Scientist: The target is a MarR family transcriptional regulator from Pseudomonas.

Target sequence: MARVKKHKVDFGGGRVLALPYRLLVHPAFDNLSPKAIAVLIKLGRNYNGRNNGDLSCTTSTMAKGKGMDAKTLASALAELIEAGLIVRTRENQKGGREHGRARCALYAITWAAIDDCPGKDLEVGPGPPTFKFV

Starting minibinder: MNYDEFFDIIEKARNAKDEPEFFDYLKKLIKKAAELKKENGDEDGWVEIYTNDGDDYADRDFLIRKVFESLYNSVLDDELYDEYERRFQ

Structure prediction before any mutation:
Amino acid sequence: MARVKKHKVDFGGGRVLALPYRLLVHPAFDNLSPKAIAVLIKLGRNYNGRNNGDLSCTTSTMAKGKGMDAKTLASALAELIEAGLIVRTRENQKGGREHGRARCALYAITWAAIDDCPGKDLEVGPGPPTFKFV
Amino acid sequence: MNYDEFFDIIEKARNAKDEPEFFDYLKKLIKKAAELKKENGDEDGWVEIYTNDGDDYADRDFLIRKVFESLYNSVLDDELYDEYERRFQ
């Protein structure tokens, strides 16, 4: 029987983290710490094929499951950025009298195109994947 | 195809002493799944982790199952399926 489905960018309304072989053998992925892997999965679980750039992972996100303190989460996110696997698309902002409501930082995975995420005030525009497999 | 290493990694991930050890083995499991898919002729070797609302993303067996499913849906090998079911009834 022929394969029913190969991976395509077809999420059917669900969420998928899709990891290509060329990424998986790249040193950027291969050298990730376990905590960076956990955070990457949490970020990617919200990816739906249309929202790359609007991905988030906060201590509130992590604390309800296995937990991760703010310092460890920040370190894991920095590791993923340094590895070139995610980019920050919006800086976090604390709430206050001059800044309005607090808002979390947002991210994109780099092996998928950044989507047009209306209403999210992204600091980068939509564009092609930026991860360099070379 | 030889699935022995894939299942060795699964057993190590399931029996990991803590979360760092689990995610280290999960990384290895993902890579091994991609290698086997490529060996089977899937040149791109994508590993997909599908999730839905309500799924327990912290559950080790859930994450392992998703990697297994990505491999199985590519290779469609009854021996792989039967071995997984025997171990994870």

Colleague: Every structure here, and every gain, loss or tie, is computed rather than measured.

Scientist: What does the binder mutation D44->F do? The backbone of this loop aspartate hydrogen-bonds with that of target Y21.

Colleague: Computed binding goes down, so the start remains the working design. The backbone bond survives and binder D82 gains a salt bridge to target R3, so the contacts don't explain the drop.

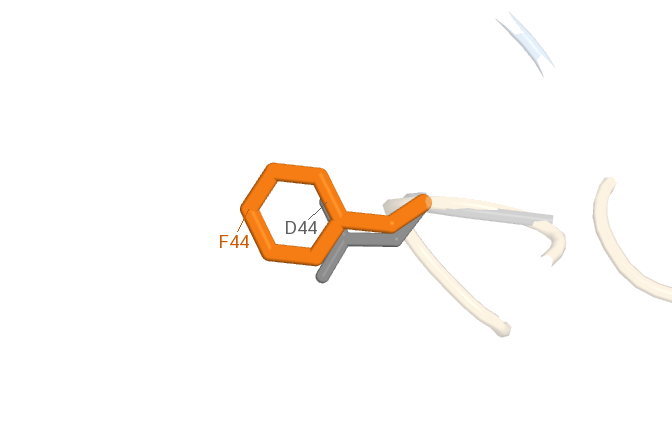
D44->F, with the old side chain gray and the new one orange; target residues, blue in close-ups, are too distant to appear. In every panel, a dashed line is a polar contact in that particular model; the text counts only contacts that most of the models share.

Scientist: And V47->Y/I49->M? These strand residues pair with the backbone of target L19 and L17, respectively, and the valine also touches target L24.

Colleague: The variant scores far below the working design and cannot be placed reliably. Bulkier or differently shaped side chains may disrupt the strand pairing, though either mutation could be responsible.

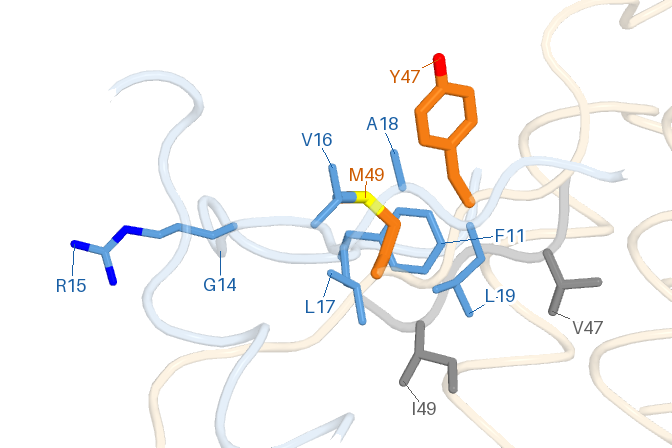
V47->Y/I49->M beside target V16, L17, A18 and L19.

Scientist: F23, in the binder's second helix, rests against target P34, I37, A38 and I41. What about F23->N?

Colleague: Computed binding falls sharply, and no dependable bound arrangement emerges. A small polar amide is probably a poor cover for this hydrophobic patch.

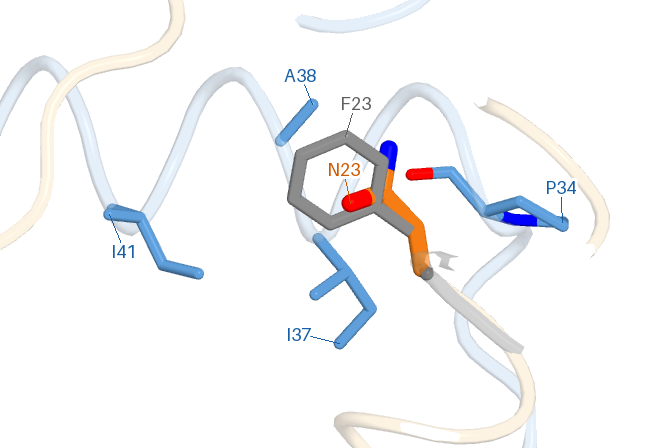
F23->N overlaid on the earlier pose, near target P34, I37, A38 and I41.

Scientist: How does T51->F fare? This strand threonine hydrogen-bonds to the backbones of target R15 and R45.

Colleague: It is expected to be a much stronger binder and becomes the working design. The phenylalanine keeps the backbone bond to target R15 and lies against both arginines, while binder K31 reaches target L24. Engaging the arginine side chains more fully probably helps; their long stems and flat ends suit a ring.

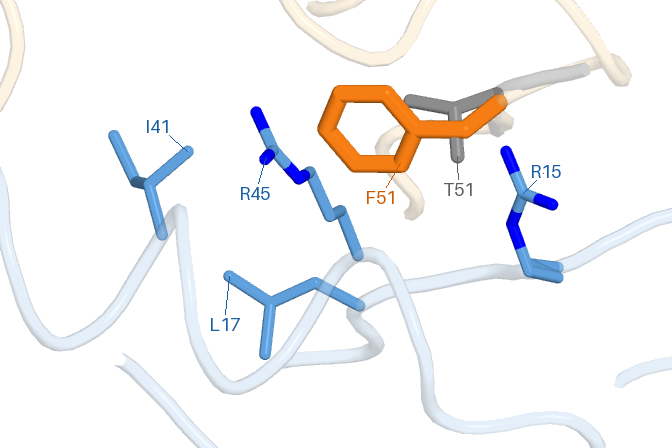
T51->F among target R15, L17, I41 and R45.

Scientist: Binder loop residue W46 now touches target A18, L19, P20 and W111. What happens with W46->T?

Colleague: Computed binding holds level, and the mutation is not kept. Threonine retains all those neighbors except target W111, the binder shifts, and its Y57 meets target K42. The large ring seems dispensable.

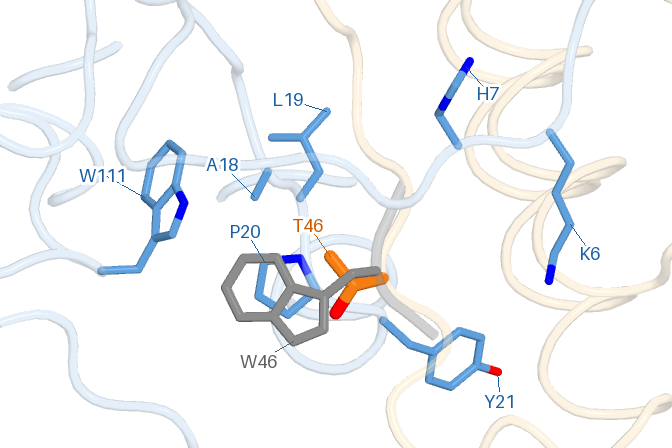
W46->T near target A18, L19, P20 and W111.

Scientist: What about A58->N, at a loop position without a steady target contact?

Colleague: It scores about the same, so alanine stays. The asparagine hydrogen-bonds to the target's K64 backbone and touches its K66, while binder Y57 meets target R45. The new bond may only repay the cost of displacing water.

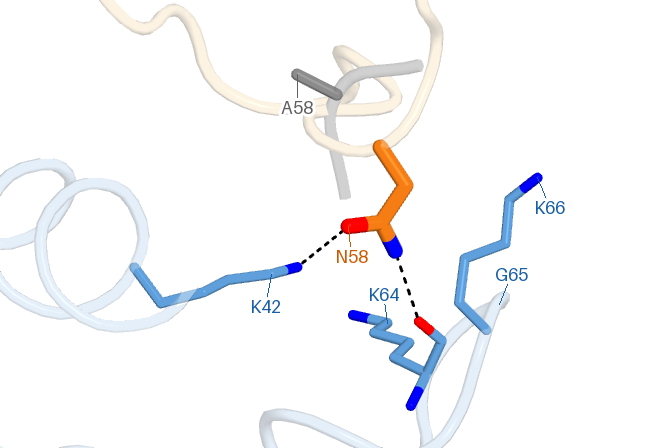
A58->N beside target K42, K64, G65 and K66.

Scientist: And F23->D/E48->L? The phenylalanine covers the hydrophobic patch, and the strand glutamate touches target V16.

Colleague: Computed binding goes down steeply. The aspartate reaches only target P34, although the leucine spreads across target V9, V16 and A18. Placing a charge on the patch likely costs more than any added packing returns.

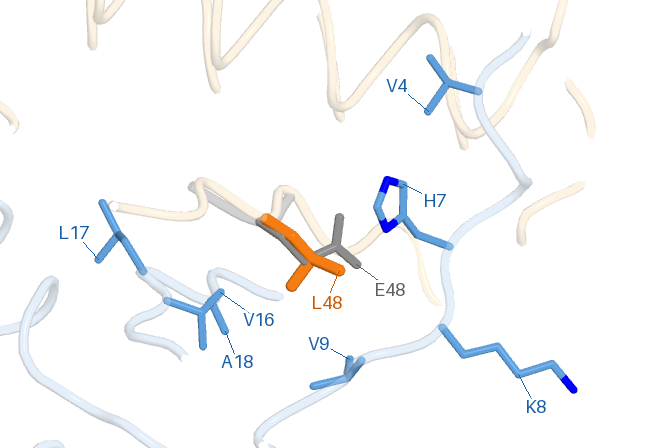
E48->L with target V9, V16 and A18.

Scientist: Suppose the pair is F23->D/V47->L, changing that same phenylalanine and the strand valine paired with target L19?

Colleague: This is expected to be a far weaker binder, with no trustworthy placement. Lost hydrophobic cover is again plausible, but the leucine's effect cannot be separated out.

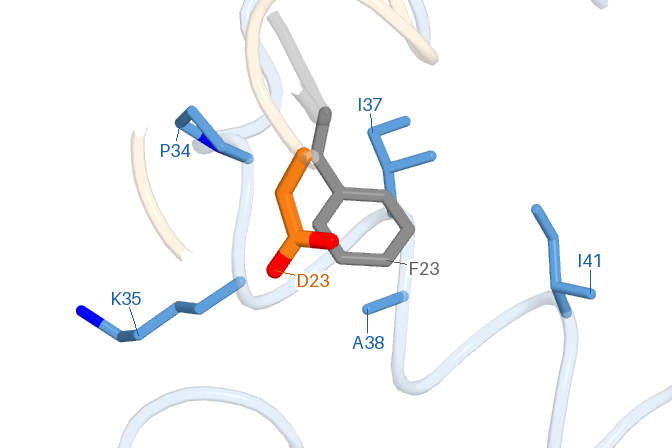
F23->D facing target P34, I37, A38 and I41.

Scientist: What about F23->I/Y57->E? Besides the patch residue, it changes a loop tyrosine that leans on target K64.

Colleague: It ties with the working design, which stays. In a shifted pose, the isoleucine touches target P34 and I37, and the glutamate still meets target K64. Binder position 23 may need hydrophobicity more than a ring.

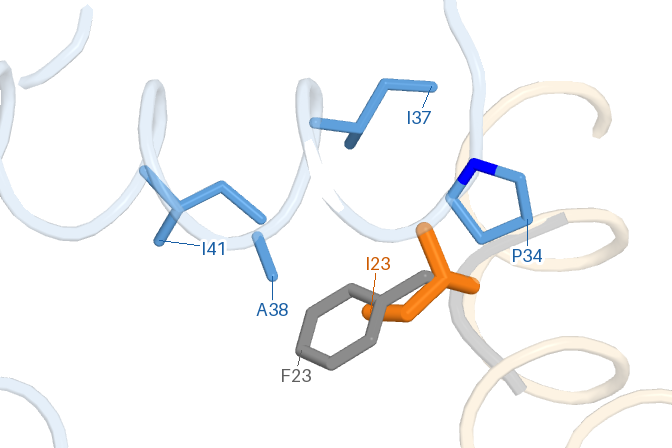
F23->I against target P34, I37, A38 and I41.

Scientist: This round is V47->I/N73->L. The valine pairs with target L19, while the asparagine, in the third helix, only grazes target A2 and V4.

Colleague: Computed binding is essentially unchanged, and neither is adopted. Isoleucine keeps the pairing and touches target L24, and leucine reaches target V9 and F11. Binder W46 loses target W111, so gains and losses may cancel.

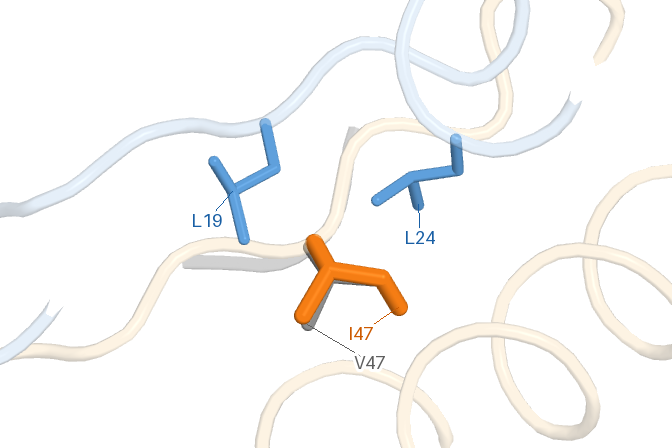
V47->I beside target L19 and L24.

Scientist: And K31->I/D42->S? The second-helix lysine touches target L24 and forms a salt bridge with target D30; the loop aspartate has no lasting contact.

Colleague: The pair scores level with the working design and is set aside. Isoleucine lies against target F29 and D30 as the binder moves and its D44 loses the bond to target Y21. Extra packing along the helix may offset the lost polar interactions.

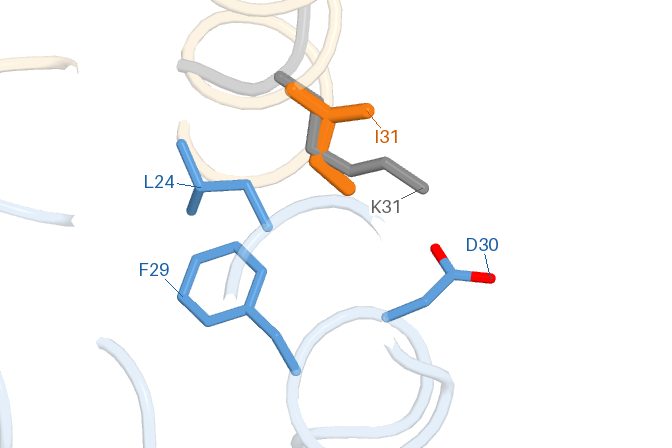
K31->I near target L24, F29 and D30.

Scientist: What does E19->F/N52->K do? The second-helix glutamate touches target K66, and the loop asparagine's backbone bonds to target R15.

Colleague: It scores below the working design. Both contacts persist in a shifted pose, leaving the cause unclear. Removing an acid and adding a base may be unfavorable beside these positive target residues.

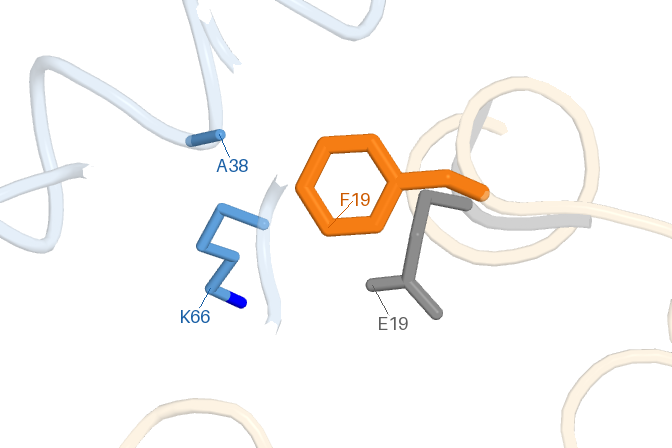
E19->F with target A38 and K66.

Scientist: How about F23->D/Y50->P? The phenylalanine sits on the hydrophobic patch, and the strand tyrosine on target V9 and V16.

Colleague: Computed binding drops a long way, and the binder's position becomes uncertain. Besides the charge on the patch, proline could distort the strand, since it restricts the backbone and lacks an amide hydrogen.

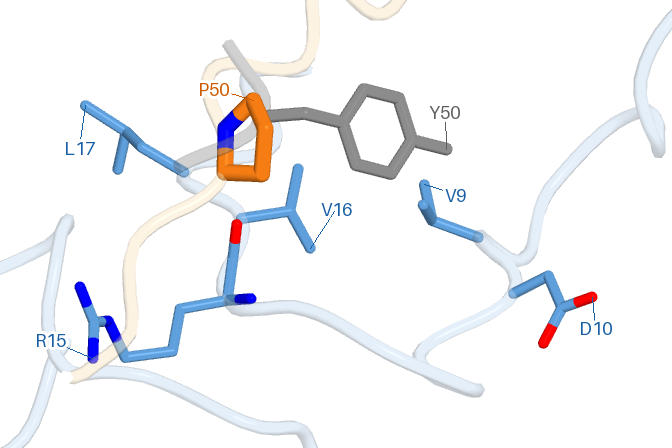
Y50->P superimposed on the earlier pose, near target V9, R15, V16 and L17.

Scientist: And F23->D/W46->D, replacing that phenylalanine and the loop tryptophan on target A18, L19, P20 and W111?

Colleague: A much weaker binder is expected, and the prediction settles on no clear complex. Both mutations put charges against largely nonpolar surfaces, so either could contribute.

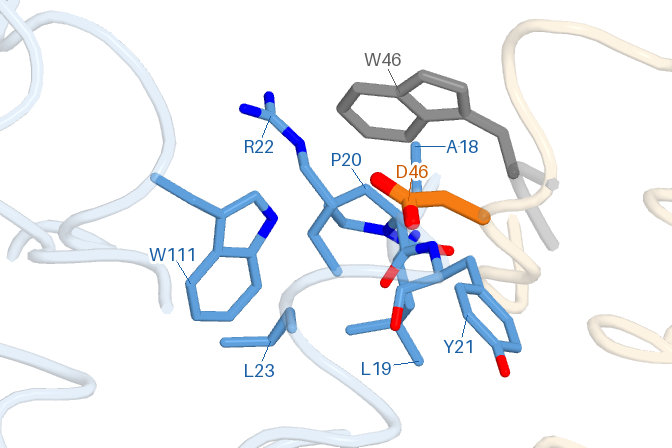
W46->D placed on the earlier pose, beside target A18, L19, P20 and W111.

Scientist: What about K38->R/A58->N? The second-helix lysine rests on target Y21, and the loop alanine has no regular partner.

Colleague: Computed binding goes up, and both enter the working design. The pose shifts with arginine still on target Y21, while asparagine hydrogen-bonds to the target's K42 and K64 backbone and touches its G65. A58->N alone is neutral, so the arginine seems to matter, by itself or by helping position that loop.

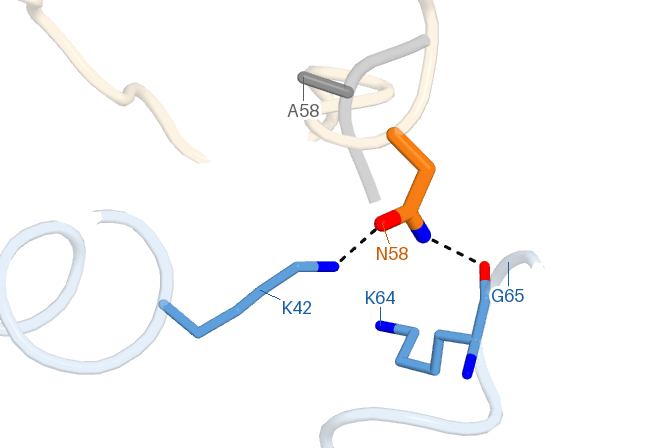
A58->N next to target K42, K64 and G65.

Scientist: Then P20->D/Y57->D? The binder's proline, early in the second helix, touches target P34. The loop tyrosine now contacts target K42 and R45, hydrogen-bonding to the latter.

Colleague: This scores above the working design and replaces it. Binder D20 keeps target P34 and adds a salt bridge to target K35, while binder D57 bridges to target K42 and R45. Charge complementarity is the likely reason, though neither mutation is isolated.

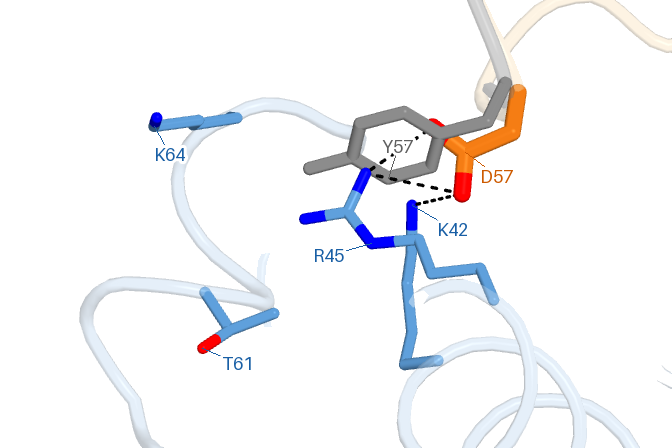
Y57->D among target K42, R45, T61 and K64.

Scientist: What happens with W46->V/F51->D? The tryptophan still covers target A18, L19, P20 and W111, and the strand phenylalanine lies against target R15 and R45.

Colleague: Computed binding hardly moves, so the working design stands. Valine touches target A18 and P20, and aspartate forms salt bridges with both arginines, suggesting that charge can substitute for ring packing. The binder shifts, however, and its D53 and N58 lose polar contacts.

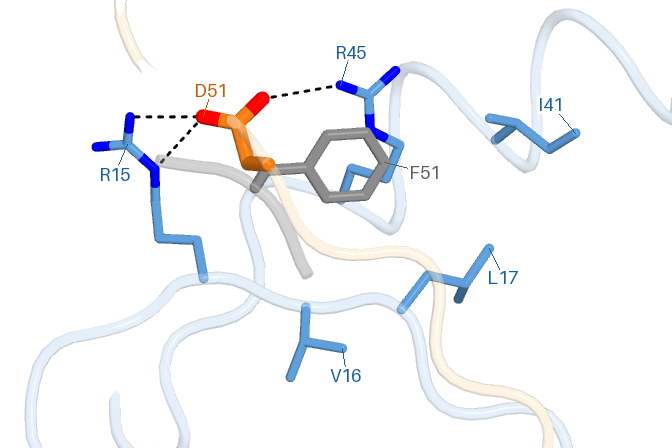
F51->D near target R15, L17, I41 and R45.

Scientist: And K31->H/L76->H? The helix lysine touches target L24 and F29 and bridges to target D30, while the loop leucine has no consistent contact.

Colleague: The variant is expected to bind about equally well and is not carried forward. Binder H31 retains only target L24, and binder H76 finds no steady partner. That salt bridge apparently contributes little.

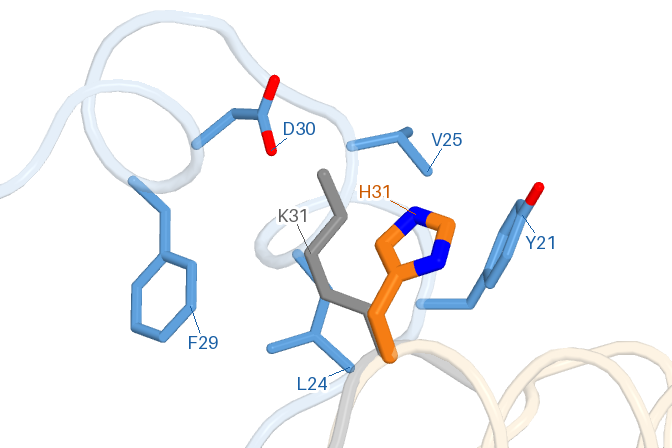
K31->H beside target L24, F29 and D30.

Scientist: What about W46->T/N52->K? The tryptophan has the same neighbors as before, and the loop asparagine just brushes target G14.

Colleague: It scores on a par with the working design, which is retained. Threonine touches target A18, L19 and P20, and the lysine's backbone bonds to target R15. Both loop positions seem to allow some variation.

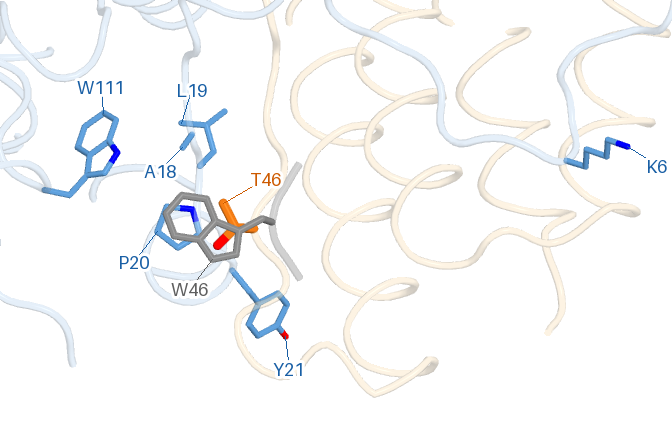
W46->T with target A18, L19, P20 and W111.

Scientist: Which design comes out best overall?

Colleague: The one carrying P20->D/K38->R/T51->F/Y57->D/A58->N, which scores far above the start.

Its sequence: MNYDEFFDIIEKARNAKDEDEFFDYLKKLIKKAAELKRENGDEDGWVEIYFNDGDDDNDRDFLIRKVFESLYNSVLDDELYDEYERRFQ

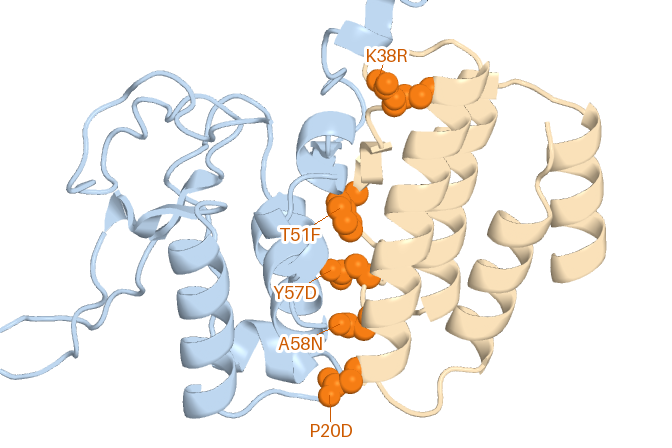
The whole final complex, with the target pale blue, the binder pale orange and side chains that differ from the start as orange spheres.

Scientist: So what does this target want from a binder?

Colleague: The predictions favor a binder strand whose positions 47, 49 and 51 pair with the backbone of target L19, L17 and R15. Valine or isoleucine suits position 47. Position 51 should engage target R15 and R45, with phenylalanine or, judging from one paired variant, aspartate.

They also favor a helix that presents a hydrophobic residue at binder position 23 to the patch around target P34 and I37. Along that helix, binder K27 bonds to the target backbone, binder I30 covers target L19 and L24, and binder R38 meets target Y21. Around this core, the preferred design has aspartates at binder positions 20 and 57 facing target K35, K42 and R45, and a hydrogen-bonding asparagine at binder position 58. Its positions 31 and 46 are more forgiving.

Above all, the predictions argue against asparagine or aspartate at binder position 23, and they also disfavor D44->F, V47->Y/I49->M and E19->F/N52->K. Proline in the strand and aspartate at binder position 46 are chemically suspect, but both appear only alongside F23->D, so their own cost is unknown.